Biochemist: The target is a DUF4376 domain-containing protein, and the binder is a nanobody. Both are numbered sequentially along the chains shown here.
Target sequence: MSVTDKSLTNEEIRARYFQRDLPIDRHGNFMERIGAQDQGRTGFCALLHYHLIEGMSDKEALARMKLYEMSEIEANFTLKRTKEFIANVLEIDLDEIRGNLKSTARYIYEDVQKMLLELDHRYEDERHGYIEFEGSHFQADESSRTILGQYIQADTAPEYWLDTLNTKHSPFTVDQCKALLGAIVARDQVLHSAMADNKRQIRELAEKRDYTGLKTLSESLGM
Starting nanobody: EVQLVESGGGLVQPGGSLRLSCAASGRGFSRLAMAWFRQAPGQEREFVAGISAGDGSTLYADSVRGRFTNSRDNSKNTLYLQMNSLRAEDTAVYYCAAVYVLVNYVNIDEDKYRYWGQGTLVTVSS

The predicted pose of the binder on its target:
């Protein structure tokens, strides 16, 4: 039984829509409709309310009707009547549905992945930034972290340690190696915690399908 | 995007003062770490002063410590550099730089800054 079956009450149509009891194949295509073919103007127009509810924009709908040689007047009238059916018979707020559909798993997933990747990038960039230690600035790149770890593990002081201005710090003790690496790791923990908090906020907004909230958070983070 | 516009440069005598301004466009100004860099003719660009995102913790190059004061006004999206006791060696083009950060720190490495202004010339000459 299709949503276009005029014998259904508005309540029955709404119940089928919200229960997803519509005859849609696993690819999201409608299977059979009254007076419809898989192709052509009649089929498209008969299914237009489903297309709109599932995320087709007004612009896309008009463009498709134009491809079926509908005049601009006919296309606009068909769109208007279909929107009135959605609003009055189905009692669906299309603007609310479109807000949620624009937050579909695909769009949310793509936007969320971009935001998560940017946070990862900031974490890696900031954790490898120069670090202030004992009044000087030192490298905190992977090489420096590895070499500091080697001197600590061997319980052996380097002859000297270079800062970012190529000043030799000598003597530079094993305890100073430990303290410098400790400062680097402590900063890593602060950075990781901040990244994790922002990722949690993003994922919570995504789970709620709060696209406006995601947009606002993205802008506040400079994304 | 963030756009940065410096102003306040000019000619001043040794011992004088100037105040540079850097107006930032865009949202999230309080999440920007910002810094001043300078480049004298024939020299590499060098760090002058940095200010962290949020509350405005500051970092200064040794050559300017005690003479320059870095500050920010988040309500006006503006970074300031008050330069006092100016010397001939302070002559340079001064650049404002910014980057969005996870935490409240600033880096002296110019490669960590994503946004840059066009610069403003400061000339200290008798």
């Amino acid at each position: 039984m299709s949503v276009t079956d005029k014998s259904l009450t508005n309540e029955e149509i709404r119940a089928r829509y919200f229960q997803r009891d519509l005859p849609i194949d696993r690819h999201g295509n409608f299977m059979e409709r009254i007076g419809a073919q898989d192709q052509g103007r009649t089929g498209f127009c008969a299914l237009l309310h489903y297309h709109l509810i599932e995320g087709m924009s007004d612009k896309e709908a008009l463009a498709r009707m134009k491809l079926y040689e509908m005049s601009e007047i006919e296309a606009n009238f068909t769109l208007k009547r279909t929107k009135e059916f959605i609003a009055n018979v189905l009692e669906i707020d299309l603007d609310e549905i479109r807000g949620n559909l624009k937050s579909t798993a695909r769009y949310i997933y793509e936007d969320v992945q971009k935001m998560l990747l940017e946070l990862d990038h900031r974490y890696e960039d900031e954790r490898h930034g120069y670090i202030e230690f004992e009044g000087s600035h030192f490298q905190a790149d992977e090489s420096s972290r590895t070499i500091l770890g080697q001197y600590i593990q061997a319980d052996t002081a380097p002859e000297y340690w270079l800062d970012t201005l190529n000043t030799k710090h000598s003597p530079f003790t094993v305890d100073q190696c430990k303290a410098l690496l400790g400062a680097i790791v402590a900063r890593d923990q602060v950075l990781h915690s901040a990244m994790a908090d922002n990722k949690r906020q993003i994922r919570e907004l995504a789970e709620k399908r709060d696209y406006t909230g995601l947009k606002t958070l993205s802008e506040s983070l400079g994304m | 995007e963030v756009q940065l516009v410096e102003s306040g440069g000019g000619l001043v005598q040794p011992g004088g003062s100037l105040r540079l301004s850097c107006a930032a466009s865009g949202r999230g100004f309080s999440r920007l770490a910002m810094a001043w860099f300078r480049q004298a003719p024939g020299q590499e660009r060098e760090f002058v002063a940095g200010i962290s995102a949020g509350d405005g913790s500051t970092l200064y190059a040794d050559s300017v410590r005690g003479r320059f004061t870095n500050s920010r006004d988040n309500s006006k999206n503006t970074l300031y550099l008050q330069m006092n006791s100016l010397r001939a060696e302070d002559t340079a083009v001064y650049y404002c730089a910014a980057v969005y950060v996870l935490v409240n720190y600033v880096n002296i490495d110019e490669d960590k800054y994503r946004y840059w202004g066009q610069g403003t010339l400061v000339t200290v000459s008798s």
How does the starting design sit?

Structural biologist: Mostly on its CDR3. Leu102 lies among the target's Arg122, Tyr123, Glu126, Leu191 and Met195, and its backbone hydrogen-bonds to Glu126. Beside it, Tyr100 covers Arg122 and Gly222, Val101 touches Glu126, and Val103 meets Val190 and Leu191. Lys112 forms a salt bridge with the target's Asp125, and Arg114 with Glu118. Further out, CDR1 Arg27 pairs with Glu219, while CDR2 Leu59 rests on His137. All of this, structures and effects alike, is likely but unverified prediction from a structural model.

Biochemist: Take the first variant: L59T in CDR2, with Y100E and V101K in CDR3. How does it compare with the parent, which is the starting design here?

Structural biologist: Its predicted affinity is far lower, so the parent stays. In the parent, Leu59 packs against His137, Tyr100 against Arg122 and Gly222, and Val101 against Glu126. The model finds no reliable interface for the variant, so no new contacts can be read. Opposite charges might have favored Glu100 near Arg122 and Lys101 near Glu126, so charge doesn't explain the result. Loss of the tyrosine ring and of leucine's greasy bulk may, but the three changes can't be separated.

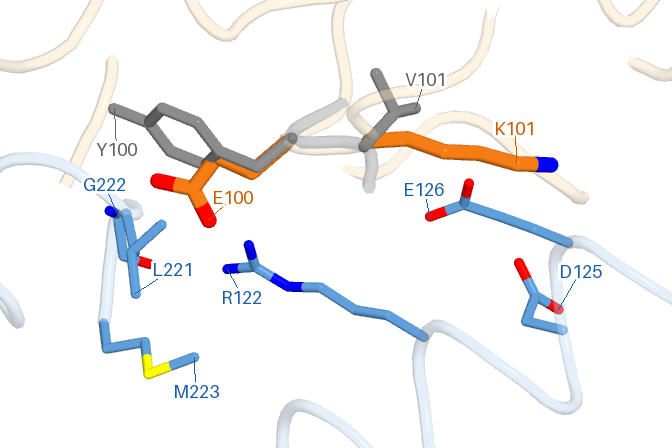
Y100E and V101K laid onto the parent's pose, with old side chains in gray, new ones in orange and target residues including Arg122, Glu126 and Gly222 in blue. Here and below, any dashes link polar atoms that lie close in one sampled model; a bond that most other predictions lack is treated as absent in the text.

Biochemist: Next, G28K in CDR1 comes with V99K, V103I and V106L in CDR3. What happens?

Structural biologist: Computed binding goes up by a large margin, and all four changes carry forward. Gly28 hardly met the target, whereas Lys28 rests on Ser220. Val99 had no lasting contact; Lys99 now forms a salt bridge with Asp125, a natural match of opposite charges that probably helps. Ile103 keeps Val103's contacts with Val190 and Leu191, adds Ala194, and hydrogen-bonds to Glu126 through its backbone. Leu106 gains a backbone-to-backbone hydrogen bond with Tyr130. No single change can claim the gain.

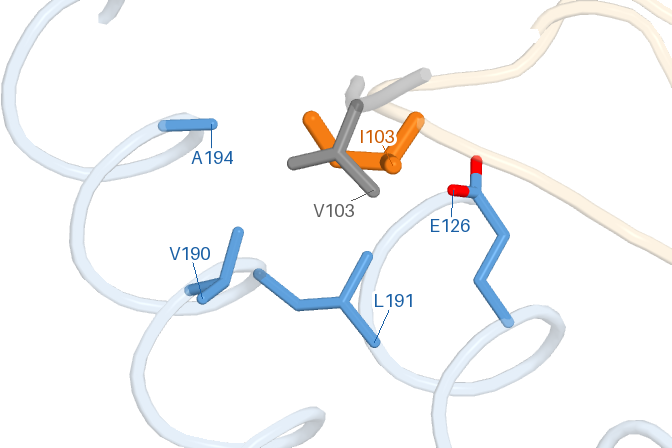
V103I beside the target's Glu126, Val190, Leu191 and Ala194.

Biochemist: On that new parent, what do Y100E, V101Y and K112N do, all in CDR3?

Structural biologist: They are predicted to weaken binding severely, and the parent is kept. Tyr100 was covering Arg122 and Gly222, Val101 was against Glu126, and Lys112 was paired with Asp125. No dependable placement emerges for the replacements. Asparagine carries no charge, so losing the salt bridge at 112 may contribute, though the other two changes could matter as much.

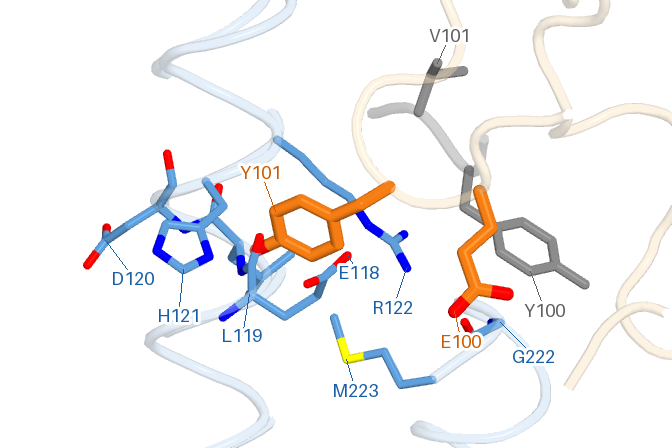
Y100E and V101Y laid onto the parent's pose, near the target's Leu119, Arg122 and Gly222.

Biochemist: Now G54L and L59F in CDR2, plus I108R in CDR3?

Structural biologist: This variant scores above the parent, a plain gain, and becomes the new one. Leu59 touched Tyr130 and His137; Phe59 keeps both and reaches Thr164 and Leu165. Ile108 only packed on Tyr130, while the side chain of Arg108 hydrogen-bonds to Tyr130 and to the backbone of Thr164. Position 54 has no steady contact before or after. The larger, aromatic Phe59 plausibly helps by covering more of the target, but its share can't be split from that of Arg108.

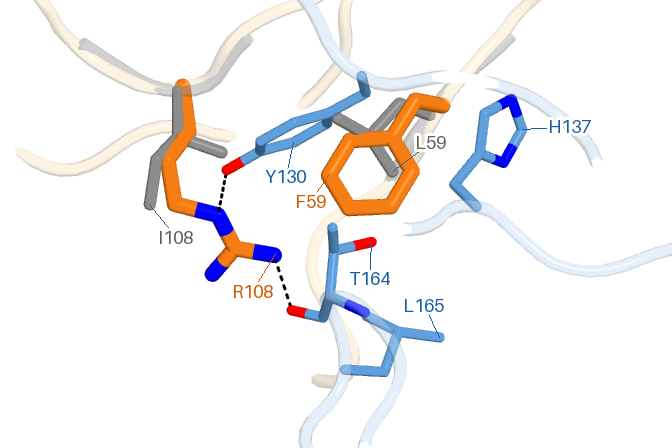
L59F and I108R near the target's Tyr130, His137, Thr164 and Leu165.

Biochemist: Then V101T, I103G and N104S, three neighbors in CDR3?

Structural biologist: Predicted affinity is much lower, and none of them is adopted. Val101 sat against Glu126, and Ile103 filled the space by Val190, Leu191 and Ala194. Ile103 and Asn104 also each gave Glu126 a backbone hydrogen bond. The variant has no interface the model trusts. Glycine has no side chain to replace isoleucine's hydrophobic contacts, which is a likely part of the loss, though not an isolated one.

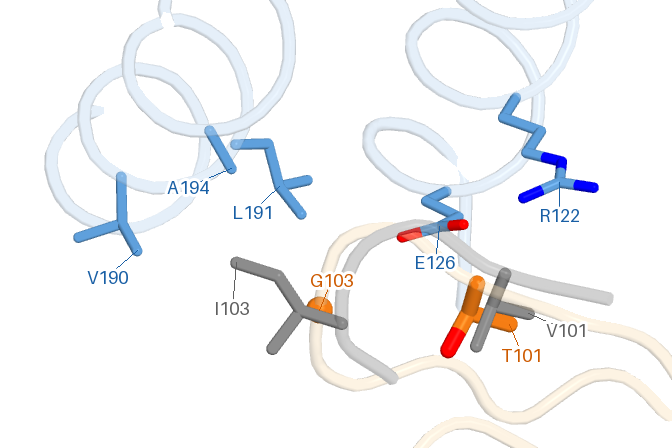
V101T and I103G near the target's Glu126, Val190, Leu191 and Ala194.

Biochemist: What of R31L in CDR1, A53G in CDR2 and R114N in CDR3?

Structural biologist: The trio is predicted to strengthen binding, again plainly, and it passes into the parent. Arg31 packed on Leu221 and hydrogen-bonded to the backbone of Ser220. Leu31 gives up that hydrogen bond but keeps Leu221, and a greasy side chain suits a leucine neighbor. Positions 53 and 114 show no steady target contact before or after, so the contacts say nothing about what they add.

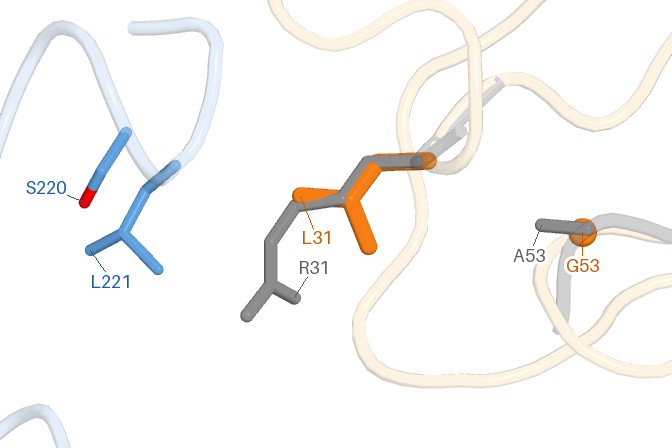
R31L and A53G near the target's Ser220 and Leu221.

Biochemist: From there, Y100D, N107R and R108F in CDR3?

Structural biologist: Computed binding goes down sharply, so the parent holds. It has Tyr100 on Arg122 and Gly222, Asn107 on Tyr130, and Arg108 hydrogen-bonded to Tyr130 and the backbone of Thr164. The new side chains have no reliable position. Phenylalanine's side chain can't form the hydrogen bonds that arginine made at 108, a probable cost, but Y100D and N107R changed at the same time.

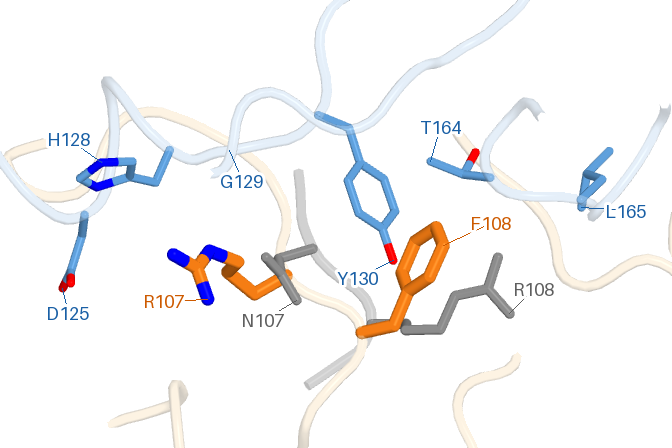
N107R and R108F laid onto the parent's pose, near the target's Gly129, Tyr130 and Thr164.

Biochemist: And Y100F, L102K, N104S and L106K, also all in CDR3?

Structural biologist: This one scores far below the parent and is dropped. Leu102 packs among Arg122, Tyr123, Glu126 and Met195, next to Tyr100 on Arg122 and Gly222. The backbones of Leu102 and Asn104 bond to Glu126, and that of Leu106 to Tyr130. The variant's interface can't be read with confidence. Placing a charged lysine where leucine made hydrophobic contact is the likeliest problem, yet the other changes blur the verdict.

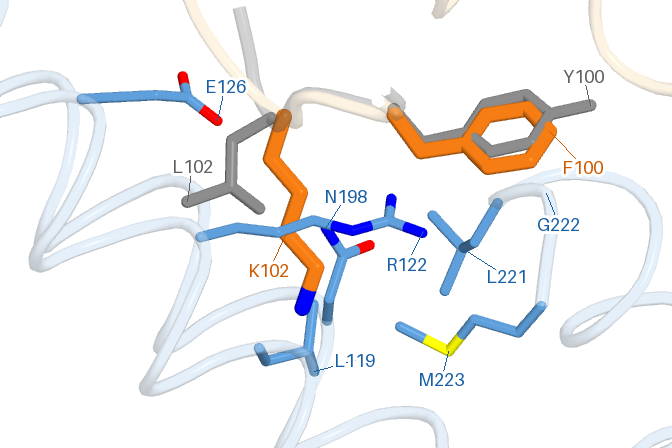
Y100F and L102K laid onto the parent's pose, near the target's Leu119, Arg122, Glu126 and Gly222.

Biochemist: Consider F59L in CDR2 with V101I, N104S and Y105F in CDR3.

Structural biologist: Binding is predicted to diminish greatly, and the parent is unchanged. Phe59 spans Tyr130, His137, Thr164 and Leu165; Val101 touches Glu126; Asn104 bonds to Glu126 through its backbone; Tyr105 packs on Asp125, Glu126 and Gly129. These swaps are mostly modest, and an earlier parent carried Leu59 with a clear interface. The contacts don't explain so large a drop.

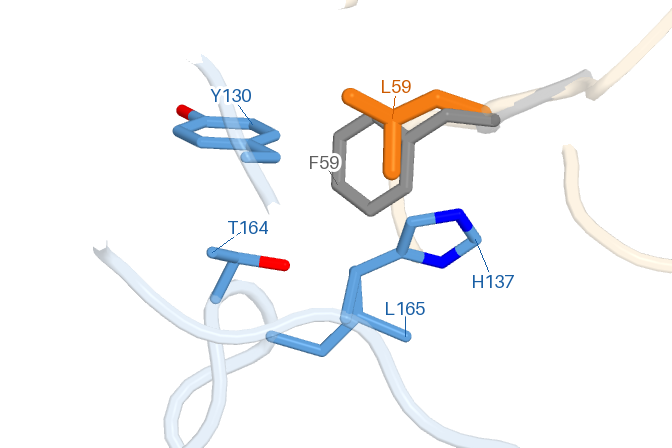
F59L laid onto the parent's pose, near the target's Tyr130, His137, Thr164 and Leu165.

Biochemist: How about Y100Q, L102Q and Y105N in CDR3?

Structural biologist: Predicted affinity falls a long way, and the parent remains. Tyr100 and Leu102 both lie on Arg122, with Leu102 also reaching Tyr123, Glu126 and Met195, while Tyr105 covers Asp125, Glu126 and Gly129. No trustworthy contacts are predicted for their replacements. All three swaps trade aromatic or greasy surface for polar amides, which probably costs packing, but which one hurts most is unknown.

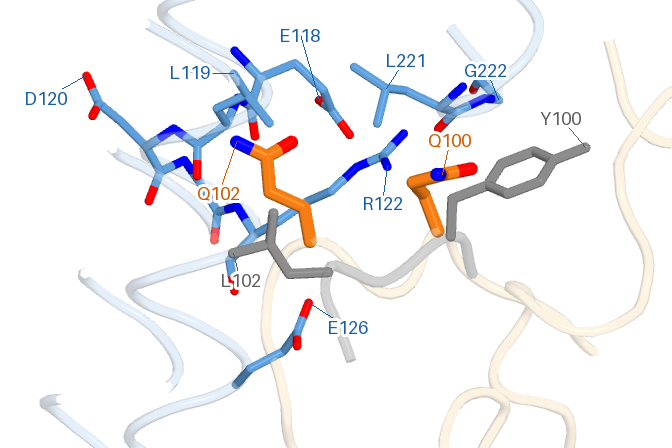
Y100Q and L102Q laid onto the parent's pose, near the target's Arg122, Glu126 and Gly222.

Biochemist: Then V101F, L102M and L106Y, again in CDR3?

Structural biologist: The variant is expected to bind far more weakly, and the parent stays in place. Val101 lies by Glu126, Leu102 among Arg122, Tyr123, Glu126 and Met195, and Leu106 bonds to Tyr130 through its backbone. Here the new side chains keep much of the hydrophobic character, so lost greasiness is a poor explanation. Their different sizes may fit badly, but the model gives no clear interface to check.

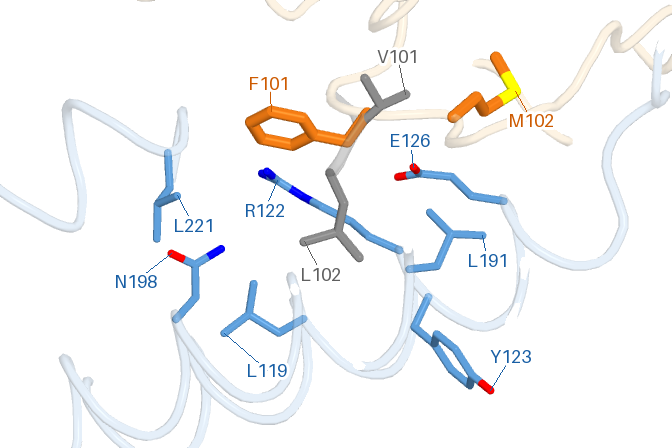
V101F and L102M laid onto the parent's pose, near the target's Arg122, Tyr123, Glu126 and Leu191.

Biochemist: And V101H, L102K and L106V at the same three positions?

Structural biologist: Computed binding is far down, and nothing carries over. The contacts at stake are the same: Val101 with Glu126, Leu102 with its four neighbors, and the backbone bond from Leu106 to Tyr130. None can be confirmed in the variant. Lys102 again puts a charge where leucine packed, a plausible cost, though the changes at 101 and 106 came with it.

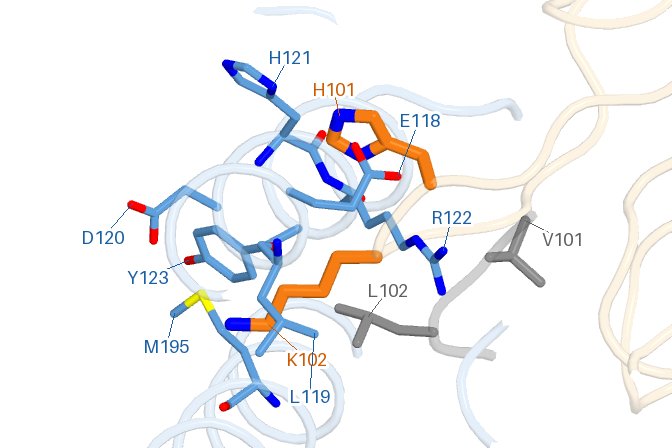
V101H and L102K laid onto the parent's pose, near the target's Leu119, Arg122, Tyr123 and Met195.

Biochemist: Now L31F in CDR1 with Y100S, N104S and L106Q in CDR3?

Structural biologist: It ranks far below the parent, which is retained. Leu31 packs on Leu221 and Tyr100 on Arg122 and Gly222, while Asn104 and Leu106 contribute backbone bonds to Glu126 and Tyr130. The variant settles into no confident arrangement. Serine is too small to replace tyrosine's packing, a likely factor. Whether Phe31 would be tolerated alone remains open.

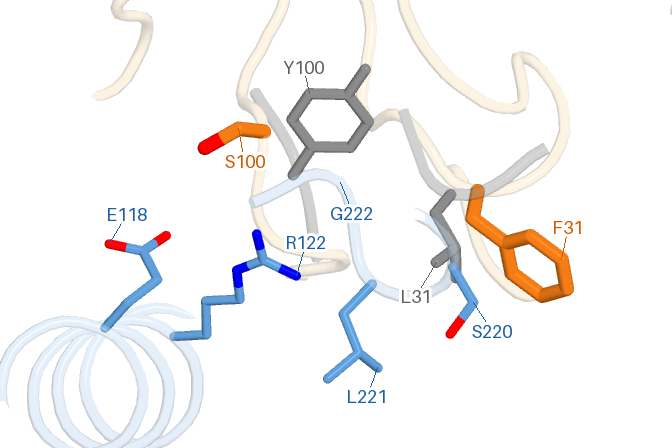
L31F and Y100S laid onto the parent's pose, near the target's Arg122, Ser220, Leu221 and Gly222.

Biochemist: Last, F59L in CDR2 with Y100A and L106Y in CDR3?

Structural biologist: Binding is again predicted to be much weaker, and the parent stands. Phe59 covers Tyr130, His137, Thr164 and Leu165; Tyr100 covers Arg122 and Gly222; Leu106 bonds to Tyr130 by its backbone. No firm contacts replace them. Alanine lacks the ring that packed at 100, which may matter most, but that isn't isolated.

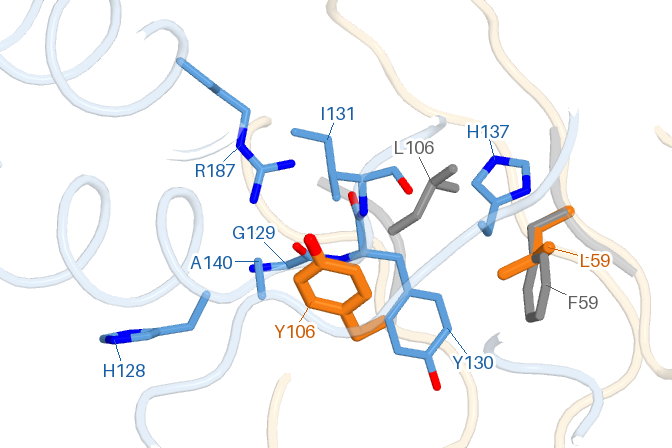
F59L and L106Y laid onto the parent's pose, near the target's Gly129, Tyr130 and His137.

Biochemist: So which design ends up best?

Structural biologist: The parent that took on R31L, A53G and R114N, on top of the two earlier sets of gains. Its predicted affinity is far higher than the starting design's.
Final design: EVQLVESGGGLVQPGGSLRLSCAASGRKFSLLAMAWFRQAPGQEREFVAGISGLDGSTFYADSVRGRFTNSRDNSKNTLYLQMNSLRAEDTAVYYCAAKYVLINYLNRDEDKYNYWGQGTLVTVSS

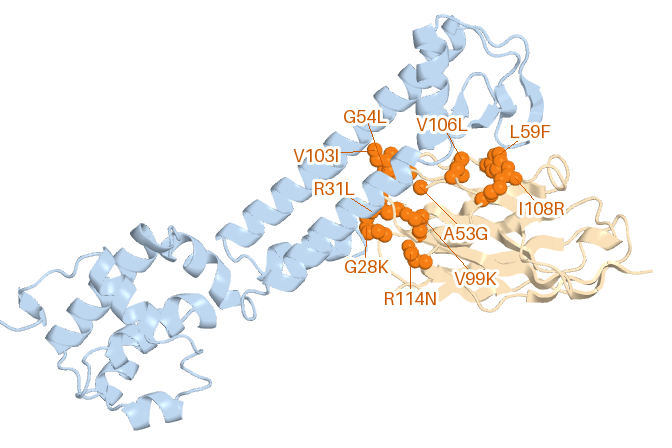
The whole final complex, with the target in pale blue, the binder in pale orange and the side chains that differ from the start as orange spheres.

Biochemist: What does this target want from a binder?

Structural biologist: The predictions favor a mostly hydrophobic CDR3 center: Tyr100 on Arg122 and Gly222, Val101 by Glu126, Leu102 among Arg122, Tyr123, Glu126 and Met195, and Ile103 against Val190, Leu191 and Ala194. Every variant that altered 100, 101 or 102 fell far behind, whether the new side chain was polar, charged or hydrophobic, but always alongside other changes. Those positions are best left alone, without assuming each is essential.

Biochemist: And around that center?

Structural biologist: Positive charge suits Asp125, through Lys99 and Lys112, and Glu219, through Arg27. At the edge, a broad aromatic at 59 and a hydrogen-bonding arginine at 108 look favorable, as does leucine at 31 beside Leu221. Asn104 and Leu106 bond through their backbones, so their side chains' roles are unclear, yet variants changing them from the later parents also did badly. What to avoid is stripping bulk from 103, putting charge at 102, or changing several central CDR3 residues at once. Testing those changes singly would show which ones matter.